# A nanobody interface with endoribonuclease YbeY

Target, YbeY from Mycoplasmatota (possibly a single domain): MINHFDLKKVPPSIKEDFSEILKIINQCFSSHFKVKNNLFYELSFVSEKQSLQLNSSLRNKEYVADIISVCLWENAEIITPLLGEIFICSKKIAKDAIKYDVNFWYLLIRMIIHGLLHLLEFDHEQSDAYEYVTLTIQEQIVNKVIKTAKKKIWKNQELLSLLG

Starting nanobody: QVQLVESGGGLVQAGGSLRLSCAASGYTFDHTVFGWFRQAPGKEREGVAAMINSDGFTLYADSVKGRFTISRDKGKNTVYLQMDSLKPEDTATYYCAAVRFSPLRRGTDHWGQGTQVTVSS

Structure prediction before any mutation:
């Protein structure tokens, strides 16, 4: 079972529903891969400034990233209980949602699932087959999360508009 | 030893149909995603269609949505690509790939030799 164990600086605008959405993401993600071990990750919200600093220091990139994943395990043959850390810039996601006319929660859910796939090294594969397959798995899990979330009651209006 | 063998390619007129087959041997299908890829002369190889073996979830490239269908015959270990309403721009070598994933472990990919599809105008 893959779970988060620490949430830091959740934006007030999503605070009421975010923890429950994240539980659904963890459940759908864990059941998809049938992981027997109890594995954990950290998830933190960061400012645009912090995102830029992290992206520069960790990835040698000079732009604000919507999500940054830091894998803390080594070698594909060695498994540790802490997968790594995910840093989310919700302000960047919100800007992209407006720019591309897409629901904020949809992008947030996709980015968290994308980050989790990175922590399992799906993006570290060296072939175009792995890249396309990783995208396929991502979209399947997103679909499961949305279907599961539709069965519950939510407070956030933009989340309700995604779930219909 | 995993082996993939494509068949069903050939010459077809625009608007026609072909069905590609990919016979797979030497492994179990657990944690496998099947994909069809194509490479036209002078272009990079691109993903066309993929299917998650366990539940049949599919993803298609925008350029082939509504025209191509990936499917699988579980009893024969064979993956298919039904190609309808073919266009000259679909001309390429088509490759089958099988990708196996294990969480927290390096995955493996296996490729067929390719089969040529030529669509004449």
């Amino acid at each position: 079972m893959i779970n988060h164990f620490d949430l830091k600086k959740v934006p007030p605008s999503i605070k009421e529903d975010f923890s429950e959405i994240l539980k659904i993401i963890n459940q759908c993600f864990s059941s998809h891969f049938k992981v027997k071990n109890n594995l954990f990750y950290e998830l933190s919200f960061v400012s645009e400034k912090q995102s830029l600093q992290l992206n520069s220091s960790l990835r040698n990139k000079e732009y604000v990233a919507d999500i940054i994943s830091v894998c803390l395990w080594e070698n594909a043959e060695i498994i540790t209980p802490l997968l790594g850390e995910i840093f989310i810039c919700s302000k960047k996601i919100a800007k992209d949602a407006i720019k591309y006319d897409v629901n904020f929660w949809y992008l947030l859910i996709r980015m968290i699932i994308h980050g989790l796939l990175h922590l399992l090294e799906f993006d570290h594969e060296q072939s175009d087959a792995y890249e396309y397959v990783t995208l396929t798995i991502q979209e399947q899990i997103v679909n499961k999360v949305i279907k599961t979330a539709k069965k519950k009651i939510w407070k956030n209006q933009e989340l309700l508009s995604l779930l219909g | 030893q995993v082996q993939l063998v494509e068949s069903g390619g050939g010459l077809v007129q625009a608007g026609g149909s072909l069905r590609l087959s990919c016979a797979a041997s030497g492994y179990t299908f657990d944690h496998t995603v099947f994909g069809w890829f194509r490479q036209a002369p002078g272009k990079e190889r691109e993903g066309v269609a993929a299917m998650i073996n366990s539940d049949g979830f599919t993803l298609y490239a925008d350029s082939v949505k509504g025209r191509f269908t990936i499917s699988r015959d579980k009893g024969k270990n064979t993956v298919y690509l039904q190609m309808d309403s073919l266009k000259p721009e679909d001309t390429a070598t088509y490759y089958c790939a099988a990708v196996r994933f294990s969480p927290l472990r390096r995955g493996t990919d296996h490729w067929g030799q390719g089969t040529q599809v030529t669509v004449s105008s």

The site was largely helical, comprising the target's stretch from Q126 to N143 and a mostly hydrophobic patch that included F33, V35, W73, L83, L120 and F122. The nanobody's CDR2 and framework lay along the helical stretch, while CDR3 reached from it into the patch. Residues are numbered sequentially along each chain, without an antibody scheme.

All structures and effects on binding described here were predicted by computation, not measured. Each mutant was made from the baseline, the best design up to that point, and compared with it.

## CDR3 and neighboring loops

The first mutant was V99I+L104Y+D109G. Binder V99 had touched target A129, Y130 and V133, L104 had rested against target W73, L83 and L120, and D109 had hydrogen-bonded to target S127. The mutant was far less likely to bind, by the model. No reliable complex emerged, so the effects of added bulk and of removing a polar side chain could not be separated.

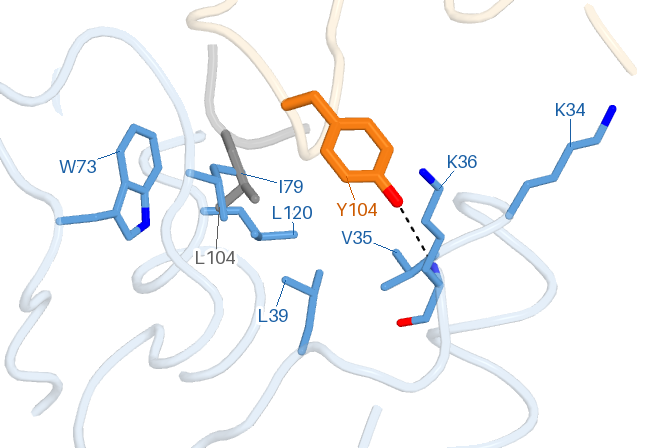
Binder change L104Y near target V35, W73, I79 and L120, with the old side chain gray, the new one orange and target residues blue. Throughout, dashed lines are the polar contacts of just the one model drawn; some don't hold up in repeat predictions, and the text doesn't count them.

V33M+F57L+F101Y involved all three loops. Binder V33 had contacted target V133 and I137, F57 had covered target T136, E139 and Q140, and F101 had met target F122 and I137. The combination was predicted to be severely damaging. Without a dependable placement on the target, no single change could be blamed.

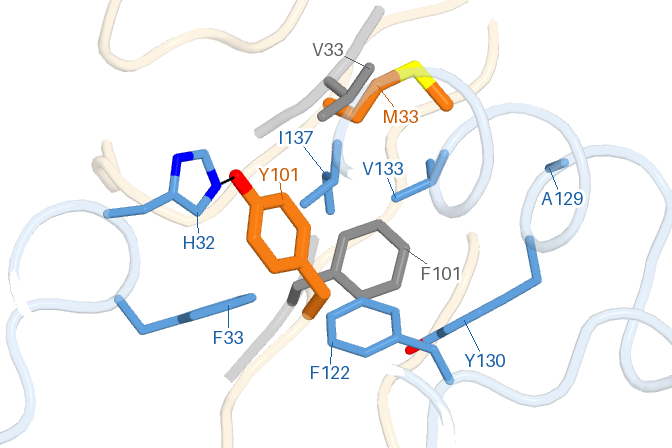
Binder changes F101Y and V33M near target H32, F33, F122, V133 and I137.

F101V+R106K replaced the ring lying against target F122 and I137, along with an arginine that grazed target E125. It outperformed the starting design in silico and became the baseline. V101 kept the ring's partners, K106 settled against target Q126, and the binder's G107 backbone gained a hydrogen bond to that glutamine. Closer engagement of Q126 may have supplied the benefit.

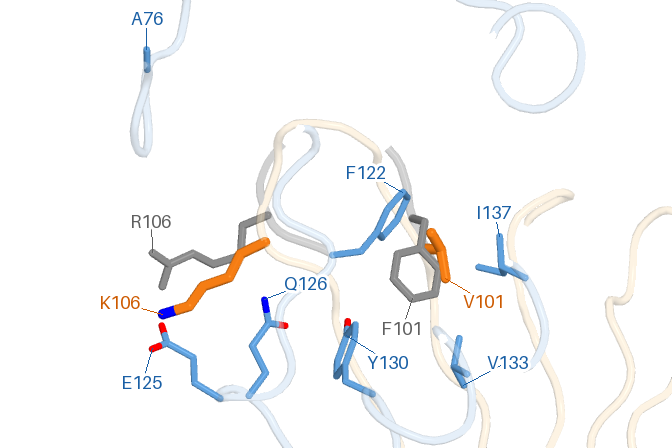
Binder changes F101V and R106K near target F122, E125, Q126 and I137.

In L104M+D109E, the outgoing leucine had touched target W73, I79 and L120, and the aspartate had hydrogen-bonded to target S127. This mutant was expected to be a stronger binder, and both changes were kept. M104 reached target L83 in place of I79 and retained a backbone hydrogen bond with target L120, while E109 preserved the bond to S127. The longer, more flexible side chains may have made similar contacts with less strain.

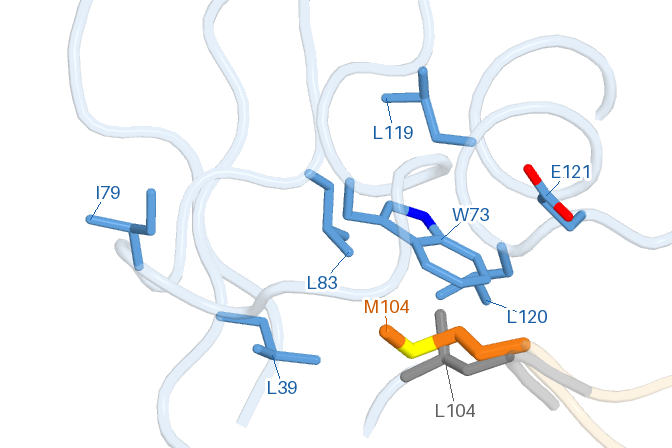
Binder change L104M among target W73, I79, L83 and L120.

## CDR2 and CDR3 along the helical face

D55Y+F57Y+L59Y put three tyrosines into CDR2. Binder D55 had hydrogen-bonded to target Q140, F57 had spanned target T136, E139, Q140 and N143, and L59 had touched target Y132, L135 and T136. The mutant greatly underperformed in silico and had no well-defined binding mode. Crowding or loss of the aspartate's hydrogen bond was plausible, but the tyrosines could not be judged individually.

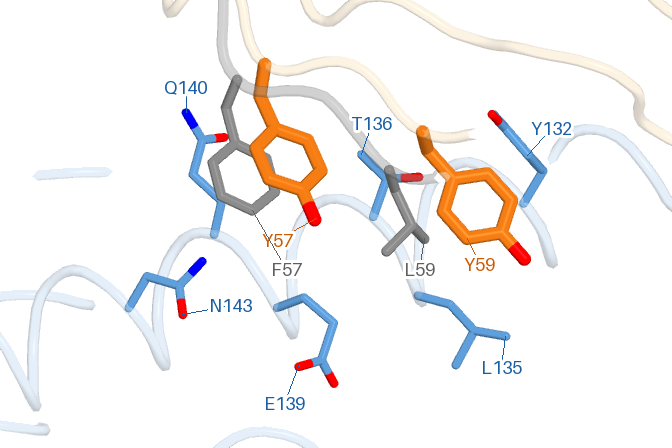
Binder changes F57Y and L59Y beside target Y132, T136, E139 and Q140.

V101L+E109L altered a valine in contact with target F122, Y130 and I137 and the glutamate bonded to target S127. A much weaker binder was expected. The complex was too uncertain to inspect, although leucine at binder position 109 cannot form a side-chain hydrogen bond, which may have contributed.

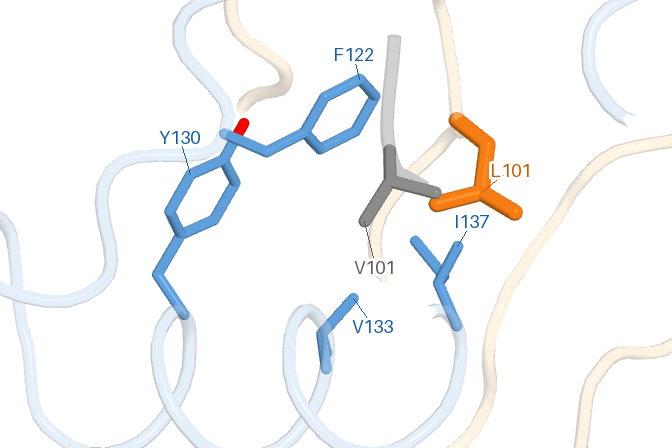
Binder change V101L near target F122, Y130, V133 and I137.

Next came A50R+F57L+G107E. Binder A50 had sat against target Y132 and T136, F57 had lain farther along that helix, and the G107 backbone had bonded to target Q126. By the model, binding became far less likely, and no trustworthy arrangement was found. Long, charged side chains may have fitted poorly where alanine and glycine had approached the target closely.

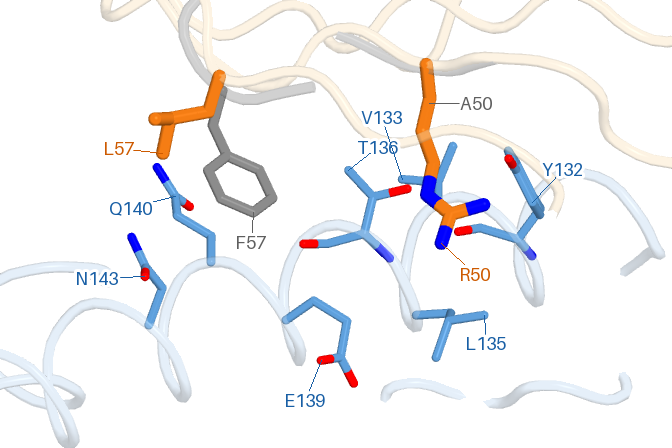
Binder changes F57L and A50R, laid onto the earlier design's pose, near target Y132, T136, E139 and Q140.

L59Y+V101Y+P103M changed the leucine beside target Y132, L135 and T136, the valine beside target F122, Y130 and I137, and the proline beside target F33, L120 and F122. The set was predicted to be advantageous and was carried forward. Both tyrosines kept the earlier contacts, with Y59 also reaching target E139 and Y101 adding target F33 and a hydrogen bond to target H32. M103 lay against target F33, V35 and L120, and binder D30 gained a salt bridge with target K34. Broader coverage of the target's H32 to V35 segment probably helped.

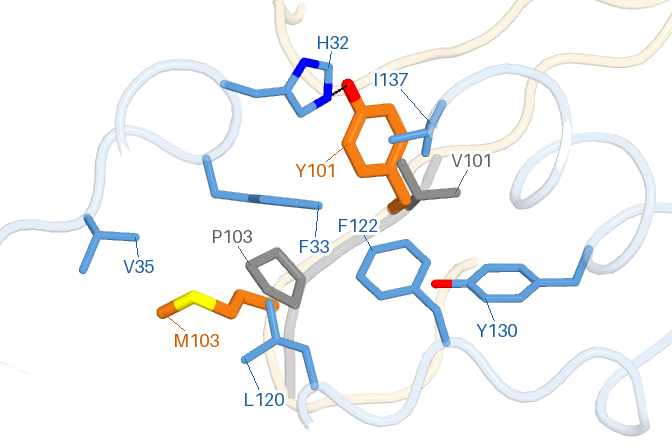
Binder changes V101Y and P103M near target H32, F33, V35, L120 and F122.

## CDR1, CDR3 and the hydrophobic patch

D30Y+F57M+V99L replaced the salt-bridge partner of target K34, the ring over target E139, Q140 and N143, and the valine against target Y130 and V133. These changes were predicted to be highly damaging, and the nanobody could not be placed with any certainty. Loss of the charge pair or a poorer fit along the helix could have been responsible.

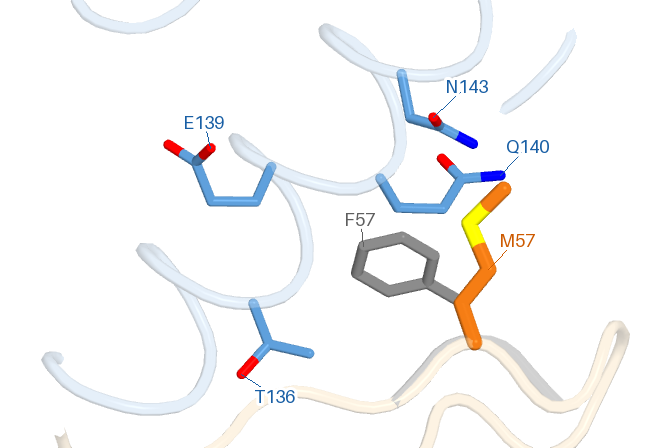
Binder change F57M, laid onto the earlier design's pose, near target T136, E139, Q140 and N143.

M103V+E109D shortened the methionine touching target F33, V35 and L120 and the glutamate bonded to target S127. The mutant underperformed by a wide margin in silico. V103 reached only target F33, D109 merely brushed target S127 and A129, and binder M104 lost its backbone bond with target L120. Because aspartate had bonded to S127 in earlier designs, a shift in how the loop sat seemed a better explanation than the acid's length alone.

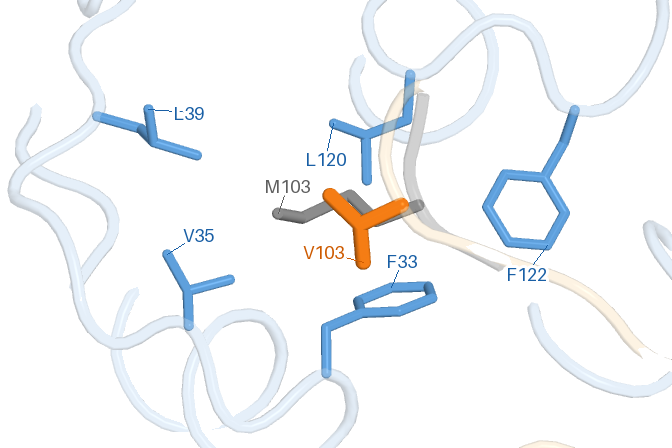
Binder change M103V near target F33, V35, L120 and F122.

In F29S+R100G+R105K, neither binder F29 nor R100 had made a persistent target contact, while R105 had leaned on target A76. The mutant was more likely to bind, by the model, and became the baseline. S29 remained out of steady contact, G100 grazed target Y130, and K105 lightly touched target A76 and Y130. These contacts did not explain the gain; an effect on loop shape was possible.

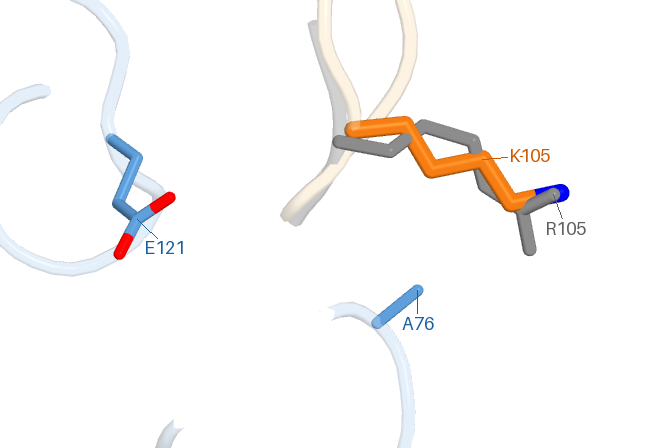
Binder change R105K near target A76 and E121.

Y59L+Y101G+G107S followed. Binder Y59 had lain along the target helix from Y132 to E139, Y101 had engaged target H32, F33, F122, Y130 and I137, and the G107 backbone had bonded to target Q126. The result was expected to be a far weaker binder. L59 kept the same partners, but G101 had no lasting contact and the S107 backbone bonded to target Y130 instead. Binder H31, M104 and K106 also lost interactions. Emptying the space filled by Y101 was a likely cause, though it was not tested alone.

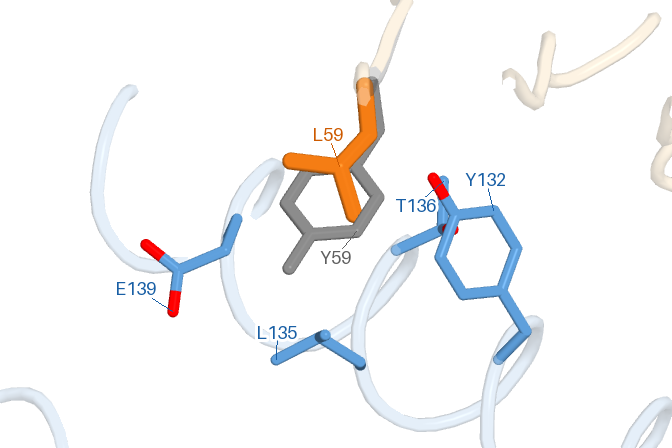
Binder change Y59L beside target Y132, L135, T136 and E139.

V33E+M103I changed the valine against target V133 and the methionine against target F33, V35 and L120. It underperformed the baseline in silico. E33 still touched V133 and I103 added target F122, but binder M104 again lost its backbone bond with target L120. A charge beside a nonpolar residue may have been costly, and the β-branched isoleucine, like valine before it, may have disturbed the neighboring backbone.

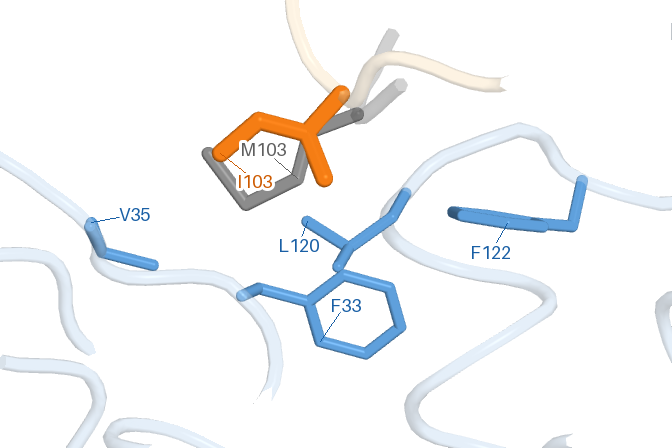
Binder change M103I near target F33, V35, L120 and F122.

Y101F+K105R exchanged the tyrosine hydrogen-bonded to target H32 and a lysine that skimmed target A76 and Y130. The pair was predicted to be damaging. F101 retained target F33, F122, Y130 and I137 but lost H32, R105 only grazed Y130, and binder M103 no longer met target F33. Since position 105 made little contact either way, the missing hydroxyl seemed the likelier cause.

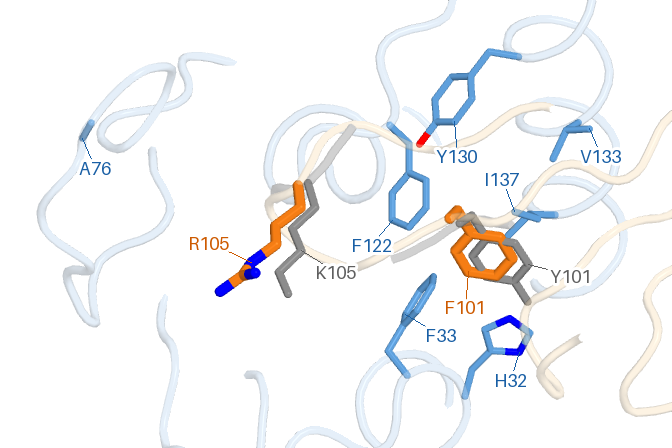
Binder changes Y101F and K105R near target H32, F33, A76, F122 and Y130.

## The helical face and its rim

In V33L+S102G+E109R, the original valine had touched target V133, the serine had brushed target F122 and Y130, and the glutamate had bonded to target S127. The model made this mutant much less likely to bind and gave no credible complex. Charge reversal, extra bulk against the helix and a looser CDR3 all remained possible reasons.

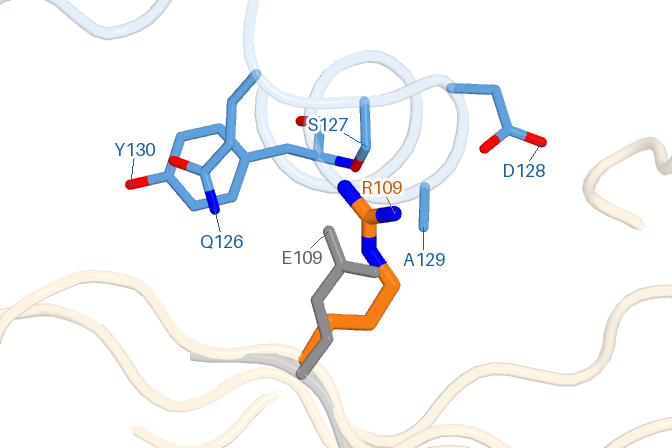
Binder change E109R, laid onto the earlier design's pose, near target Q126, S127, D128 and Y130.

I52F+S102Y placed aromatic rings where isoleucine had contacted target T136, I137 and Q140 and serine had skirted target F122 and Y130. A substantially weaker binder was expected. Neither ring found new partners, while binder D30 lost its salt bridge with target K34 and binder H31 parted from target F33. The added bulk may have displaced CDR1.

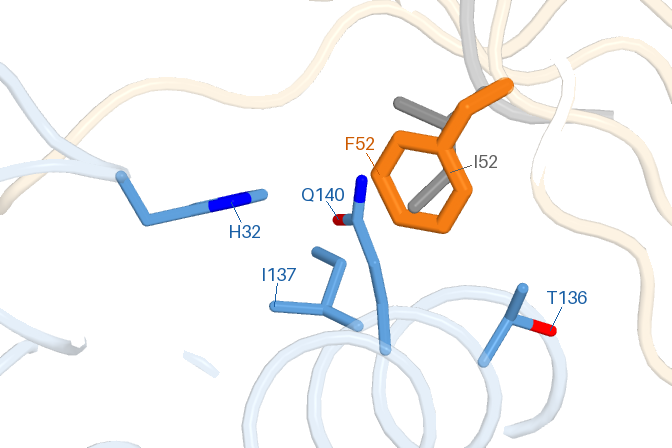
Binder change I52F near target H32, T136, I137 and Q140.

D30E+Y59F altered the aspartate paired with target K34 and the tyrosine against target Y132, L135, T136 and E139. The changes were predicted to be tolerated, with about the same standing as the baseline, and were not adopted. E30 kept the salt bridge and F59 kept the helix contacts, suggesting that neither the acid's exact length nor this hydroxyl mattered much.

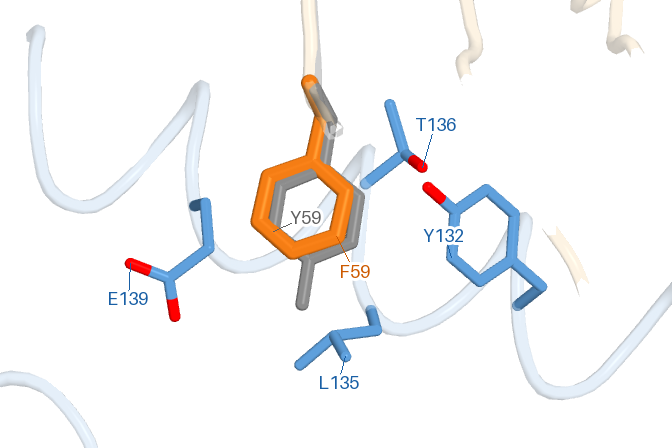
Binder change Y59F beside target Y132, L135, T136 and E139.

## The whole interface

The best design was F29S+L59Y+R100G+F101Y+P103M+L104M+R105K+R106K+D109E. It far outperformed the starting nanobody in silico, and its interface was predicted with confidence.

Its sequence was: QVQLVESGGGLVQAGGSLRLSCAASGYTSDHTVFGWFRQAPGKEREGVAAMINSDGFTYYADSVKGRFTISRDKGKNTVYLQMDSLKPEDTATYYCAAVGYSMMKKGTEHWGQGTQVTVSS

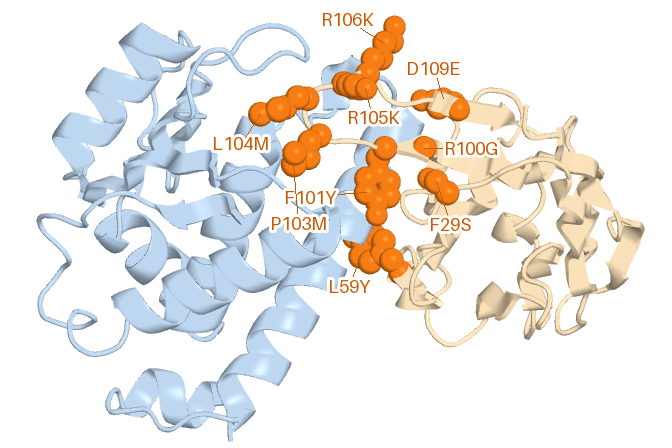
The final complex, with the target pale blue, the binder pale orange and side chains that differ from the start shown as orange spheres.

In CDR3, the predictions favored a tyrosine at binder position 101, able to nest among target F33, F122, Y130 and I137 while hydrogen-bonding to H32. They also favored flexible, unbranched methionines at 103 and 104, which covered the hydrophobic patch with the backbone bond to target L120 intact. Binder K106, G107 and E109 supplied the contacts to target Q126 and S127.

Along the target helix, the favored binder kept a small A50, aliphatic V33, I52 and V99, an aromatic F57, and D55 bonded to target Q140. Position 59 accepted tyrosine or phenylalanine, and position 30 accepted either acid opposite target K34. Framework F37 and W111 lay against target A129, and framework R45 paired with target D128, but these were never varied.

The predictions disfavored mutants that enlarged or charged the binder's nonpolar positions 33, 50, 52 and 99, replaced F57, put glycine at 101, introduced β-branching at 103 or removed the acid at 109. Because every mutant combined several changes, these preferences for individual positions remain inferences.